Researcher: The target is an HTH cro/C1-type domain-containing protein from the Terrabacteria group, possibly just one domain of it: MRKWLADLREEAGYSQQALADRIMISRSHLSSIEVGTRDPSVDTAKSISSALGFQWTLFFEDNGRISSRKTTA

The starting binder is a nanobody, numbered sequentially along its chain: QVQLQESGGGLVQAGGSLRLSCAASGSISSIDDMGWYRQAPGKQRELVAVIKDGSTRYADSVKGRFTISRDNAKNTVYLQMDSLRPEDTAVYYCNALVLTVYGDQYWGQGTQVTVSS

Backbone model:
């Protein structure tokens, strides 16, 4: 779950729908990224980070610092 | 490093039309999508239209009346506003997203649109 992302979006004054509209993705797509059930593409990560003002690489610096997960192999 | 300059605002009667322009200058090669927001007195700034790689998206309140377009040769985005209503009265802001490592966006200074009966 990416609570940090939802917090940044709310601090910037965006609803999920408003941010999704700005970066031209569906609200359900953005919700899945925030919940953590879907990883953003690099382009989507850059769009979100540009709208909210953070480095897009934050999506890939998770707590465990694991570059691959057993469930994804 | 990106400057956005809006023009084309003004006073117009209900049912009339205006065309807003937003010229981008500076480090424009990093700009991927551009959009228009508006802010009416006492209200939050709201998205009006976005254009990215020829794809467009509009707020429901302006669909069928407003058209966003882009002239890449002039690095300019336009908002054609037809069938204007008093509720379209607002300051209109141009916005650009920069798709780089640092994640940044740029805003114009805004142009006033006033629609009266």
């Amino acid at each position: 779950m990416r609570k940090w992302l939802a917090d940044l979006r709310e601090e910037a004054g965006y609803s999920q729908q408003a941010l999704a509209d700005r970066i031209m993705i569906s609200r359900s797509h953005l919700s899945s990224i925030e919940v953590g059930t879907r990883d953003p593409s690099v382009d989507t990560a850059k769009s979100i980070s540009s709208a909210l003002g953070f480095q897009w690489t934050l999506f890939f610096e998770d707590n465990g610092r694991i570059s691959s997960r057993k469930t994804t192999a | 490093q990106v400057q956005l300059q809006e023009s084309g605002g003004g006073l117009v009667q209900a049912g009339g039309s205006l065309r807003l322009s937003c010229a981008a200058s500076g480090s424009i090669s990093s700009i991927d999508d551009m959009g228009w927001y508006r802010q009416a007195p006492g209200k939050q700034r709201e998205l009006v239209a976005v254009i990215k790689d020829g794809s467009t998206r509009y707020a429901d309140s302006v669909k069928g009346r407003f058209t966003i377009s882009r002239d890449n040769a002039k690095n300019t985005v336009y908002l054609q506003m037809d069938s204007l209503r008093p509720e379209d009265t607002a300051v209109y802001y141009c916005n650009a997203l920069v798709l780089t490592v640092y994640g940044d966006q740029y805003w114009g200074q805004g142009t006033q649109v006033t629609v009266s009966s």

How does it sit?

Modeller: All structures and outcomes here are computed, with each effect resting on how a predicted interface scores rather than on a measurement. The binder surrounds target Arg22 with Asp33, Tyr37, Leu47, Val50, Asn95 and Leu97. Binder Arg57 forms a salt bridge with target Asp21, while CDR3 lies along the target from Lys46 to Gln55. Each trial alters the parent, the best design so far.

Researcher: The first trial puts serine in place of Asp33 in CDR1, which pairs with target Arg22, and asparagine in place of Tyr102 in CDR3, which rests against target Gln55. How does it fare?

Modeller: It ranks far higher and becomes the parent. Ser33 hydrogen-bonds to target Arg22, Asn102 to target Gln55, and binder Asp32 to target Ser47. Small polar groups may suit these polar partners, though neither substitution is tested alone.

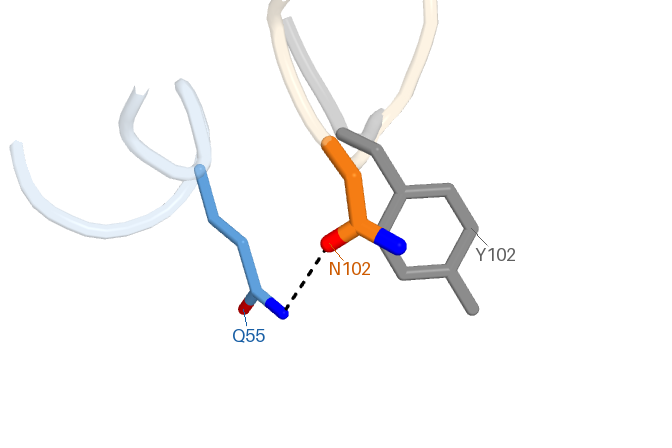
Asparagine in place of Tyr102 beside target Gln55, with the old side chain gray, the new one orange and target residues blue. Each close-up shows one of several predicted models, with close polar atoms joined by dashes; the text counts only contacts that most of the models share.

Researcher: What about glutamine in place of Leu97 and lysine in place of Asp104? Leu97 lies against target Arg22, Ser50 and Ala51, while Asp104 grazes that serine.

Modeller: The pair comes out far behind. Both make new hydrogen bonds, but Gln97 loses target Ala51, and binder Asp32 loses its bond to target Ser47. Position 97 may need a nonpolar side chain.

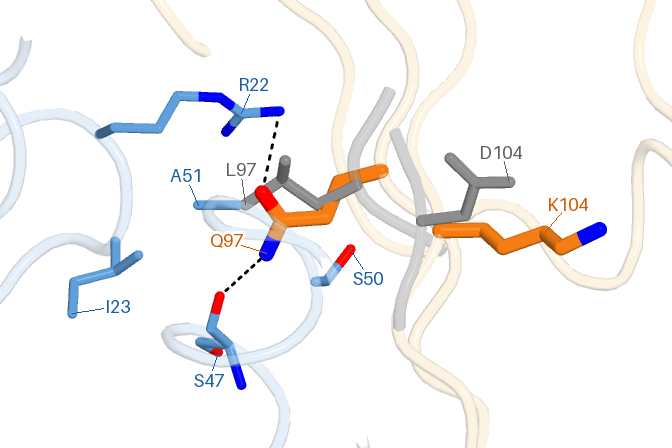
Gln97 and Lys104 near target Arg22, Ser47, Ser50 and Ala51.

Researcher: And glutamate in place of Val101, whose backbone bonds to target Trp56, with tyrosine in place of Asn102, the partner of target Gln55?

Modeller: The prediction is about level, so the parent stays. Glu101 takes over the hydrogen bond to target Gln55, and Tyr102 pairs its backbone with target Phe54, perhaps offsetting what is lost.

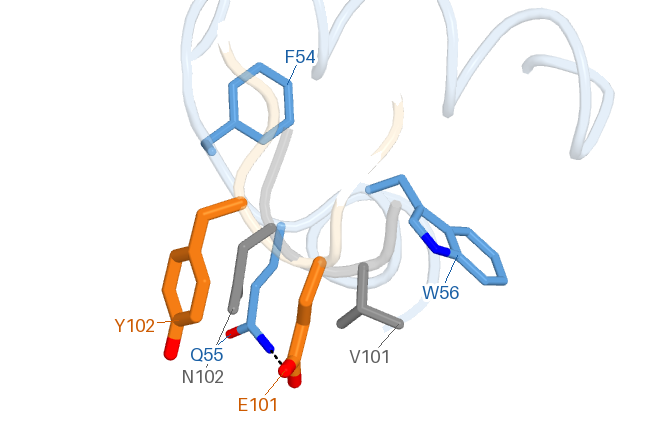
Glu101 and Tyr102 beside target Phe54, Gln55 and Trp56.

Researcher: Take lysine in place of Ser33, asparagine in place of Thr56 and arginine in place of Gly103. The old residues respectively bond to target Arg22, brush target Met24 and pair with the backbone of target Phe54.

Modeller: That is far inferior by the score, with no reliable placement of the binder. Lysine might repel target Arg22, and arginine might not fit where glycine sat.

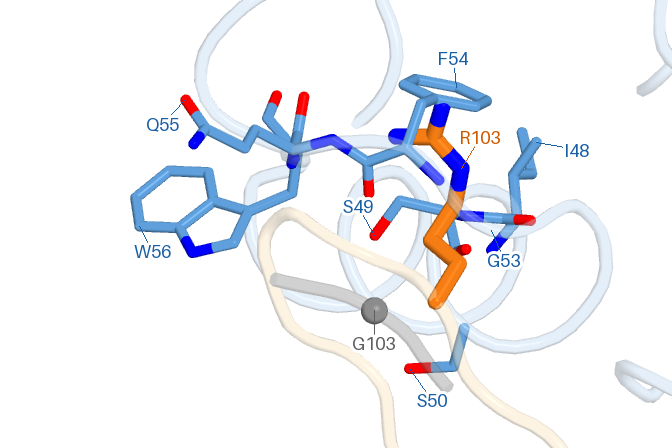
Arginine in place of Gly103, overlaid on the parent's pose near target Ser49, Ser50 and Phe54.

Researcher: How about phenylalanine in place of Leu97, against target Arg22, Ser50 and Ala51, with glutamate in place of Asp104, at the edge of that serine?

Modeller: This ranks higher, and both carry forward. Phe97 keeps leucine's contacts and adds target Ser47, while Glu104 stays peripheral. The ring plausibly fills the space between the target's helices more fully, although glutamate may contribute and binder Asp32 loses its hydrogen bond.

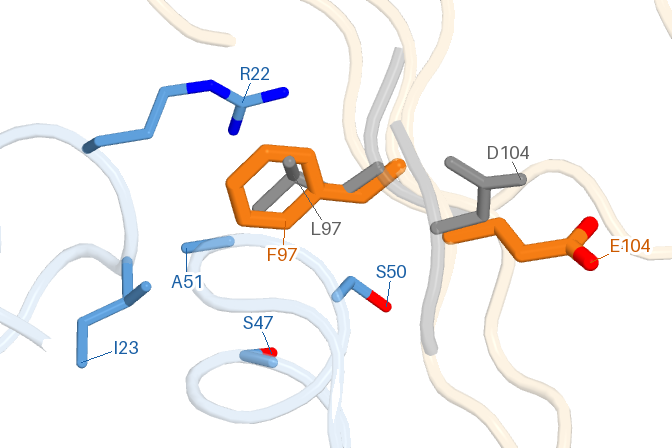
Phe97 and Glu104 near target Arg22, Ser47, Ser50 and Ala51.

Researcher: In CDR2, Ser55 and Thr56 only skim target Met24. What happens with glutamate in place of Ser55 and glutamine in place of Thr56?

Modeller: The design falls far behind. The new residues still only skim the methionine, but binder Lys52 loses a salt bridge to target Asp43, and Phe97 leaves target Ser47. The harm may be indirect, through a shift of the loop.

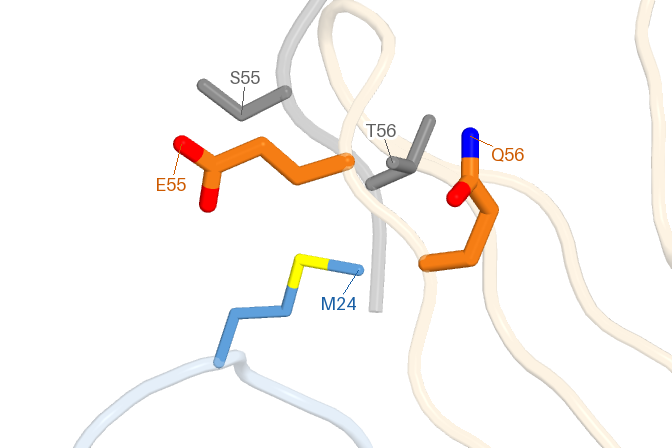
Glu55 and Gln56 near target Met24.

Researcher: Consider isoleucine in place of Val50, aspartate in place of Asn95 and leucine in place of Thr100. Val50 contacts target Arg22 and Met24, Asn95 bonds to that arginine, and Thr100 grazes target Trp56.

Modeller: It ranks far lower, and the complex is too uncertain to read contacts from. Two substitutions border target Arg22, so they may disturb the fit there.

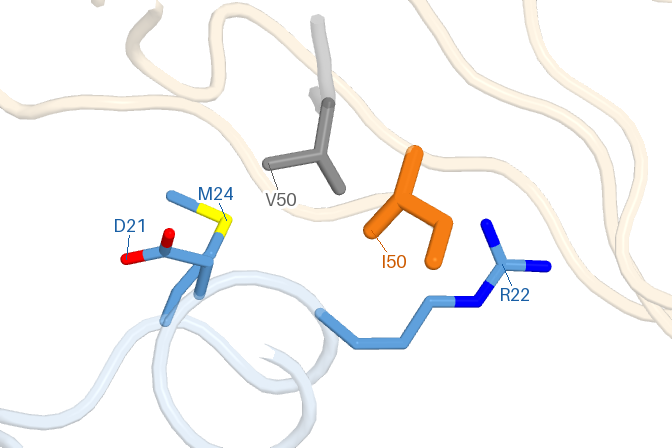
Isoleucine in place of Val50 near target Asp21, Arg22 and Met24.

Researcher: And phenylalanine in place of Val50, in that same spot, with leucine in place of Gly103, which skirts target Ser49, Ser50, Gly53 and Phe54?

Modeller: It is far inferior by the score, again without a dependable arrangement. Both add bulk close to the target, so crowding at either site is plausible.

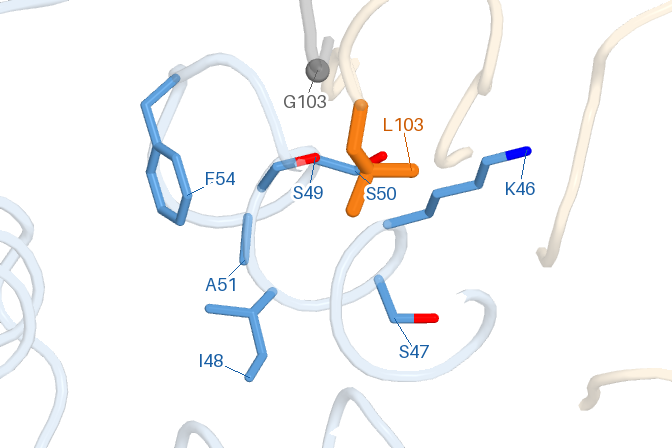
Leucine in place of Gly103, overlaid on the parent's pose near target Ser49, Ser50 and Phe54.

Researcher: What of phenylalanine in place of Ser29, aspartate in place of Met34 and isoleucine in place of Leu99? Ser29 has no consistent partner, Met34 hardly reaches target Arg22, and Leu99 leans on target Lys46.

Modeller: This comes out ahead and is the new parent. Each position keeps much the same contacts, so they don't explain the gain. Binder Asp32 regains its bond to target Ser47, hinting at a CDR1 adjustment, though some contacts elsewhere disappear.

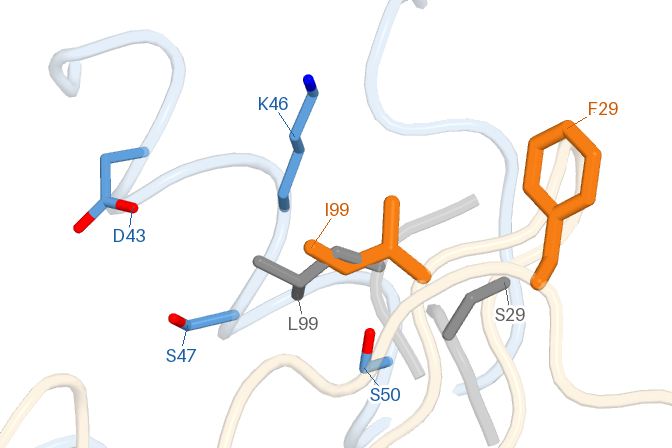
Ile99 and Phe29, shown with target Asp43, Lys46, Ser47 and Ser50.

Researcher: Suppose we put leucine in place of Asp32, asparagine in place of Gly103 and lysine in place of Glu104. Asp32 bonds to target Ser47 but sits near the like-charged target Asp43; the other two brush target Ser50.

Modeller: The result ranks far lower. Leu32 removes the like-charge pairing but cannot bond through its side chain. Asn103 reaches the backbone of target Lys46, while binder Val98 loses its backbone bond to target Ser50. CDR3 may be pushed out of position.

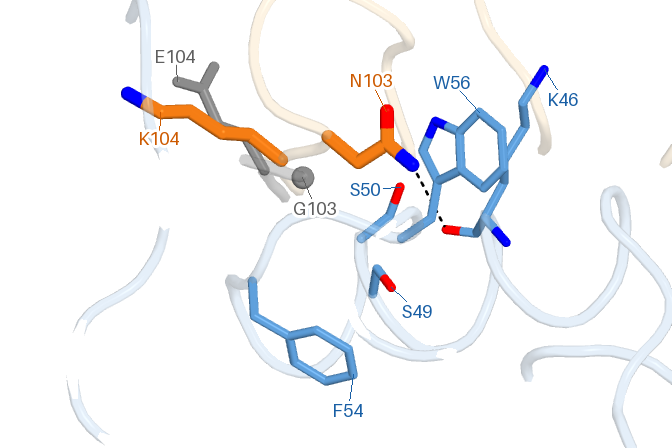
Asn103 and Lys104 near target Lys46, Ser49, Ser50 and Phe54.

Researcher: What about tyrosine in place of Asp32, histidine in place of Lys52 and isoleucine in place of Phe97? Asp32 and Lys52 both bond to target Ser47, Lys52 also pairs with target Asp43, and Phe97 covers target Arg22, Ile23, Ser50 and Ala51.

Modeller: That lands far behind the parent. The salt bridge and both hydrogen bonds vanish, and Ile97 misses target Ile23. Any of these losses could matter.

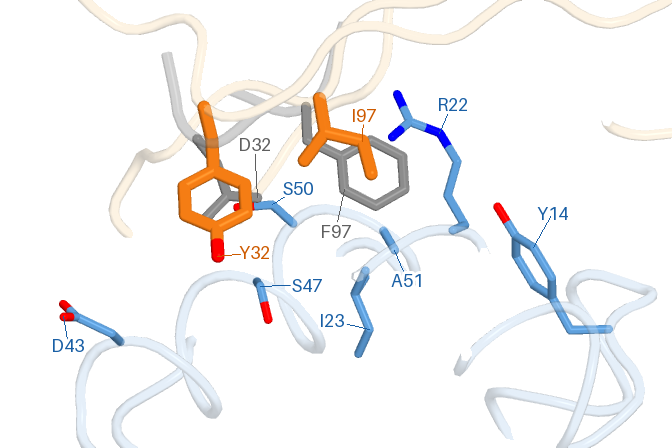
Ile97 and Tyr32 near target Arg22, Ile23, Asp43 and Ser47.

Researcher: Then there is proline in place of Ile99, against target Lys46, with serine in place of Gln105, which bonds to target Tyr14 and the backbone of target Ala51.

Modeller: It is inferior by the score. Pro99 keeps the lysine contact, but Ser105 makes neither bond, probably because it is too short. Binder Phe97 also loses target Ile23.

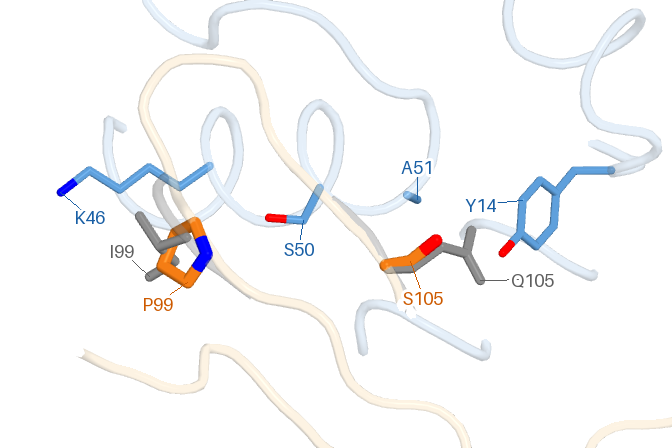
Ser105 and Pro99 near target Tyr14, Lys46 and Ala51.

Researcher: And asparagine in place of Ser33, the partner of target Arg22, with tyrosine in place of Asn102, which bonds to target Phe54 and Gln55?

Modeller: The pair ranks lower. Asn33 adds a backbone bond to the arginine, but Tyr102 merely rests on the glutamine, and binder Asp32 leaves target Ser47. Tyrosine gave a level result alongside Glu101, so what matters may be keeping some hydrogen bond to target Gln55.

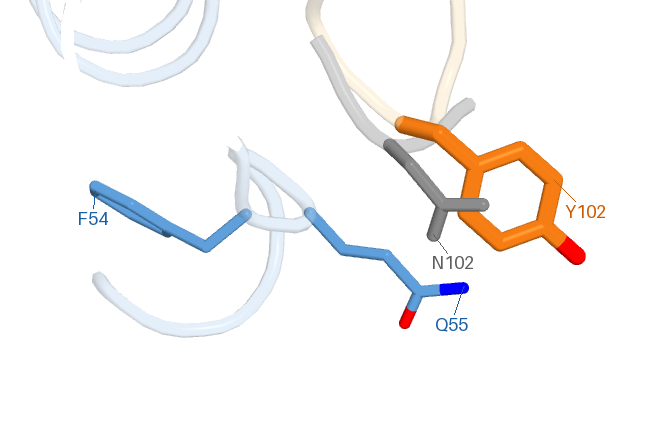
Tyrosine in place of Asn102 beside target Phe54 and Gln55.

Researcher: Take threonine in place of Val98, leucine in place of Val101 and tryptophan in place of Asn102. Val98's backbone bonds to target Ser50, Val101 touches target Gln55, and Asn102 makes those same two bonds.

Modeller: It comes out behind. Thr98 keeps its bond, Leu101 adds a backbone bond to target Trp56, and Trp102 lies against target Phe54 and Gln55. That apparently fails to offset losing the hydrogen bonds to target Gln55 and, from binder Asp32, to target Ser47.

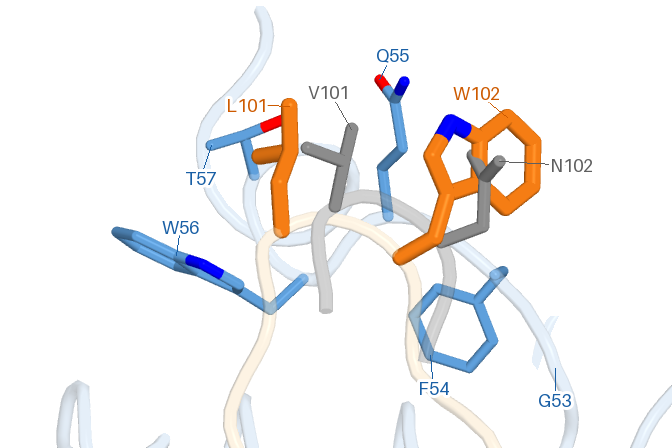
Trp102 and Leu101 beside target Phe54, Gln55 and Trp56.

Researcher: How about tyrosine in place of Gly35, asparagine in place of Lys52 and histidine in place of Gly103? The glycines lie near target Arg22 and Phe54 respectively, and Lys52 engages target Asp43 and Ser47.

Modeller: It ranks far lower, with no trustworthy binding position. Rings may not fit where the glycines were, and asparagine cannot supply lysine's charge.

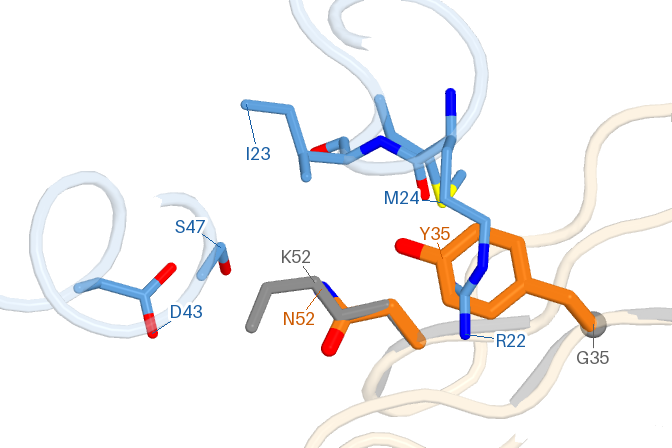
Asn52 and Tyr35, overlaid on the parent's pose near target Arg22, Asp43 and Ser47.

Researcher: And valine in place of Asp34, with proline in place of Ile51? The old residues only graze target Arg22 and Met24, respectively.

Modeller: The prediction puts it far behind and settles on no clear complex. Proline may distort the strand carrying binder Val50 and Lys52, though valine's part is unknown.

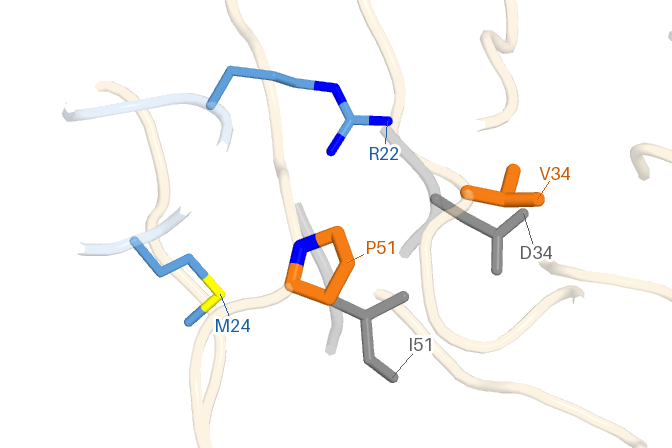
Pro51 and Val34, overlaid on the parent's pose near target Arg22 and Met24.

Researcher: What about isoleucine in place of Asp34, aspartate in place of Asn95 and aspartate in place of Asn102? Asp34 grazes target Arg22, Asn95 bonds to it twice, and Asn102 bonds to target Phe54 and Gln55.

Modeller: That is far inferior by the score. Ile34 stays peripheral, and Asp95 forms a salt bridge with the arginine, but binder positions 95, 102 and 105 lose bonds involving backbone atoms. Burying an extra charge may cost more than the bridge returns.

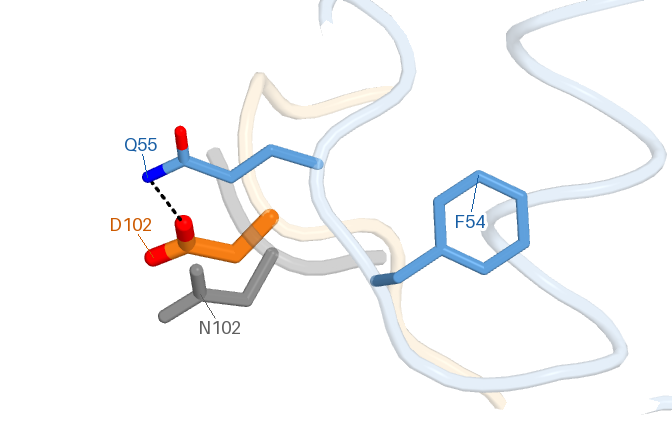
Aspartate in place of Asn102 beside target Phe54 and Gln55.

Researcher: Which design is best overall?

Modeller: The one carrying Phe29, Ser33, Asp34, Phe97, Ile99, Asn102 and Glu104. It ranks far above the start, with a confidently predicted interface: QVQLQESGGGLVQAGGSLRLSCAASGSIFSIDSDGWYRQAPGKQRELVAVIKDGSTRYADSVKGRFTISRDNAKNTVYLQMDSLRPEDTAVYYCNAFVITVNGEQYWGQGTQVTVSS

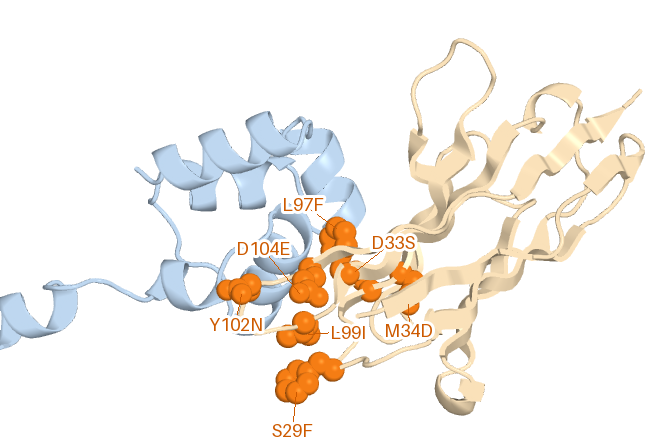
The final complex, with the target pale blue, the binder pale orange and side chains that differ from the start as orange spheres.

Researcher: So what does this target want from a binder?

Modeller: The predictions favor enclosing target Arg22 with neutral hydrogen-bonding groups, Ser33 and Asn95, and with the hydrophobic bulk of Tyr37, Leu47, Val50 and Phe97. They favor positive charges at its edges, Arg57 for target Asp21 and Lys52 for target Asp43. Along CDR3, they favor Val98's backbone bond to target Ser50, an aliphatic residue at 99, a hydrogen-bonding partner for target Gln55 such as Asn102, and the reach of Gln105.

They disfavor designs that replace Gly103, enlarge Val50, remove Asp32 or Lys52, put aspartate at 95, or make 97 polar or smaller. Since substitutions always come in groups, these preferences are inferences.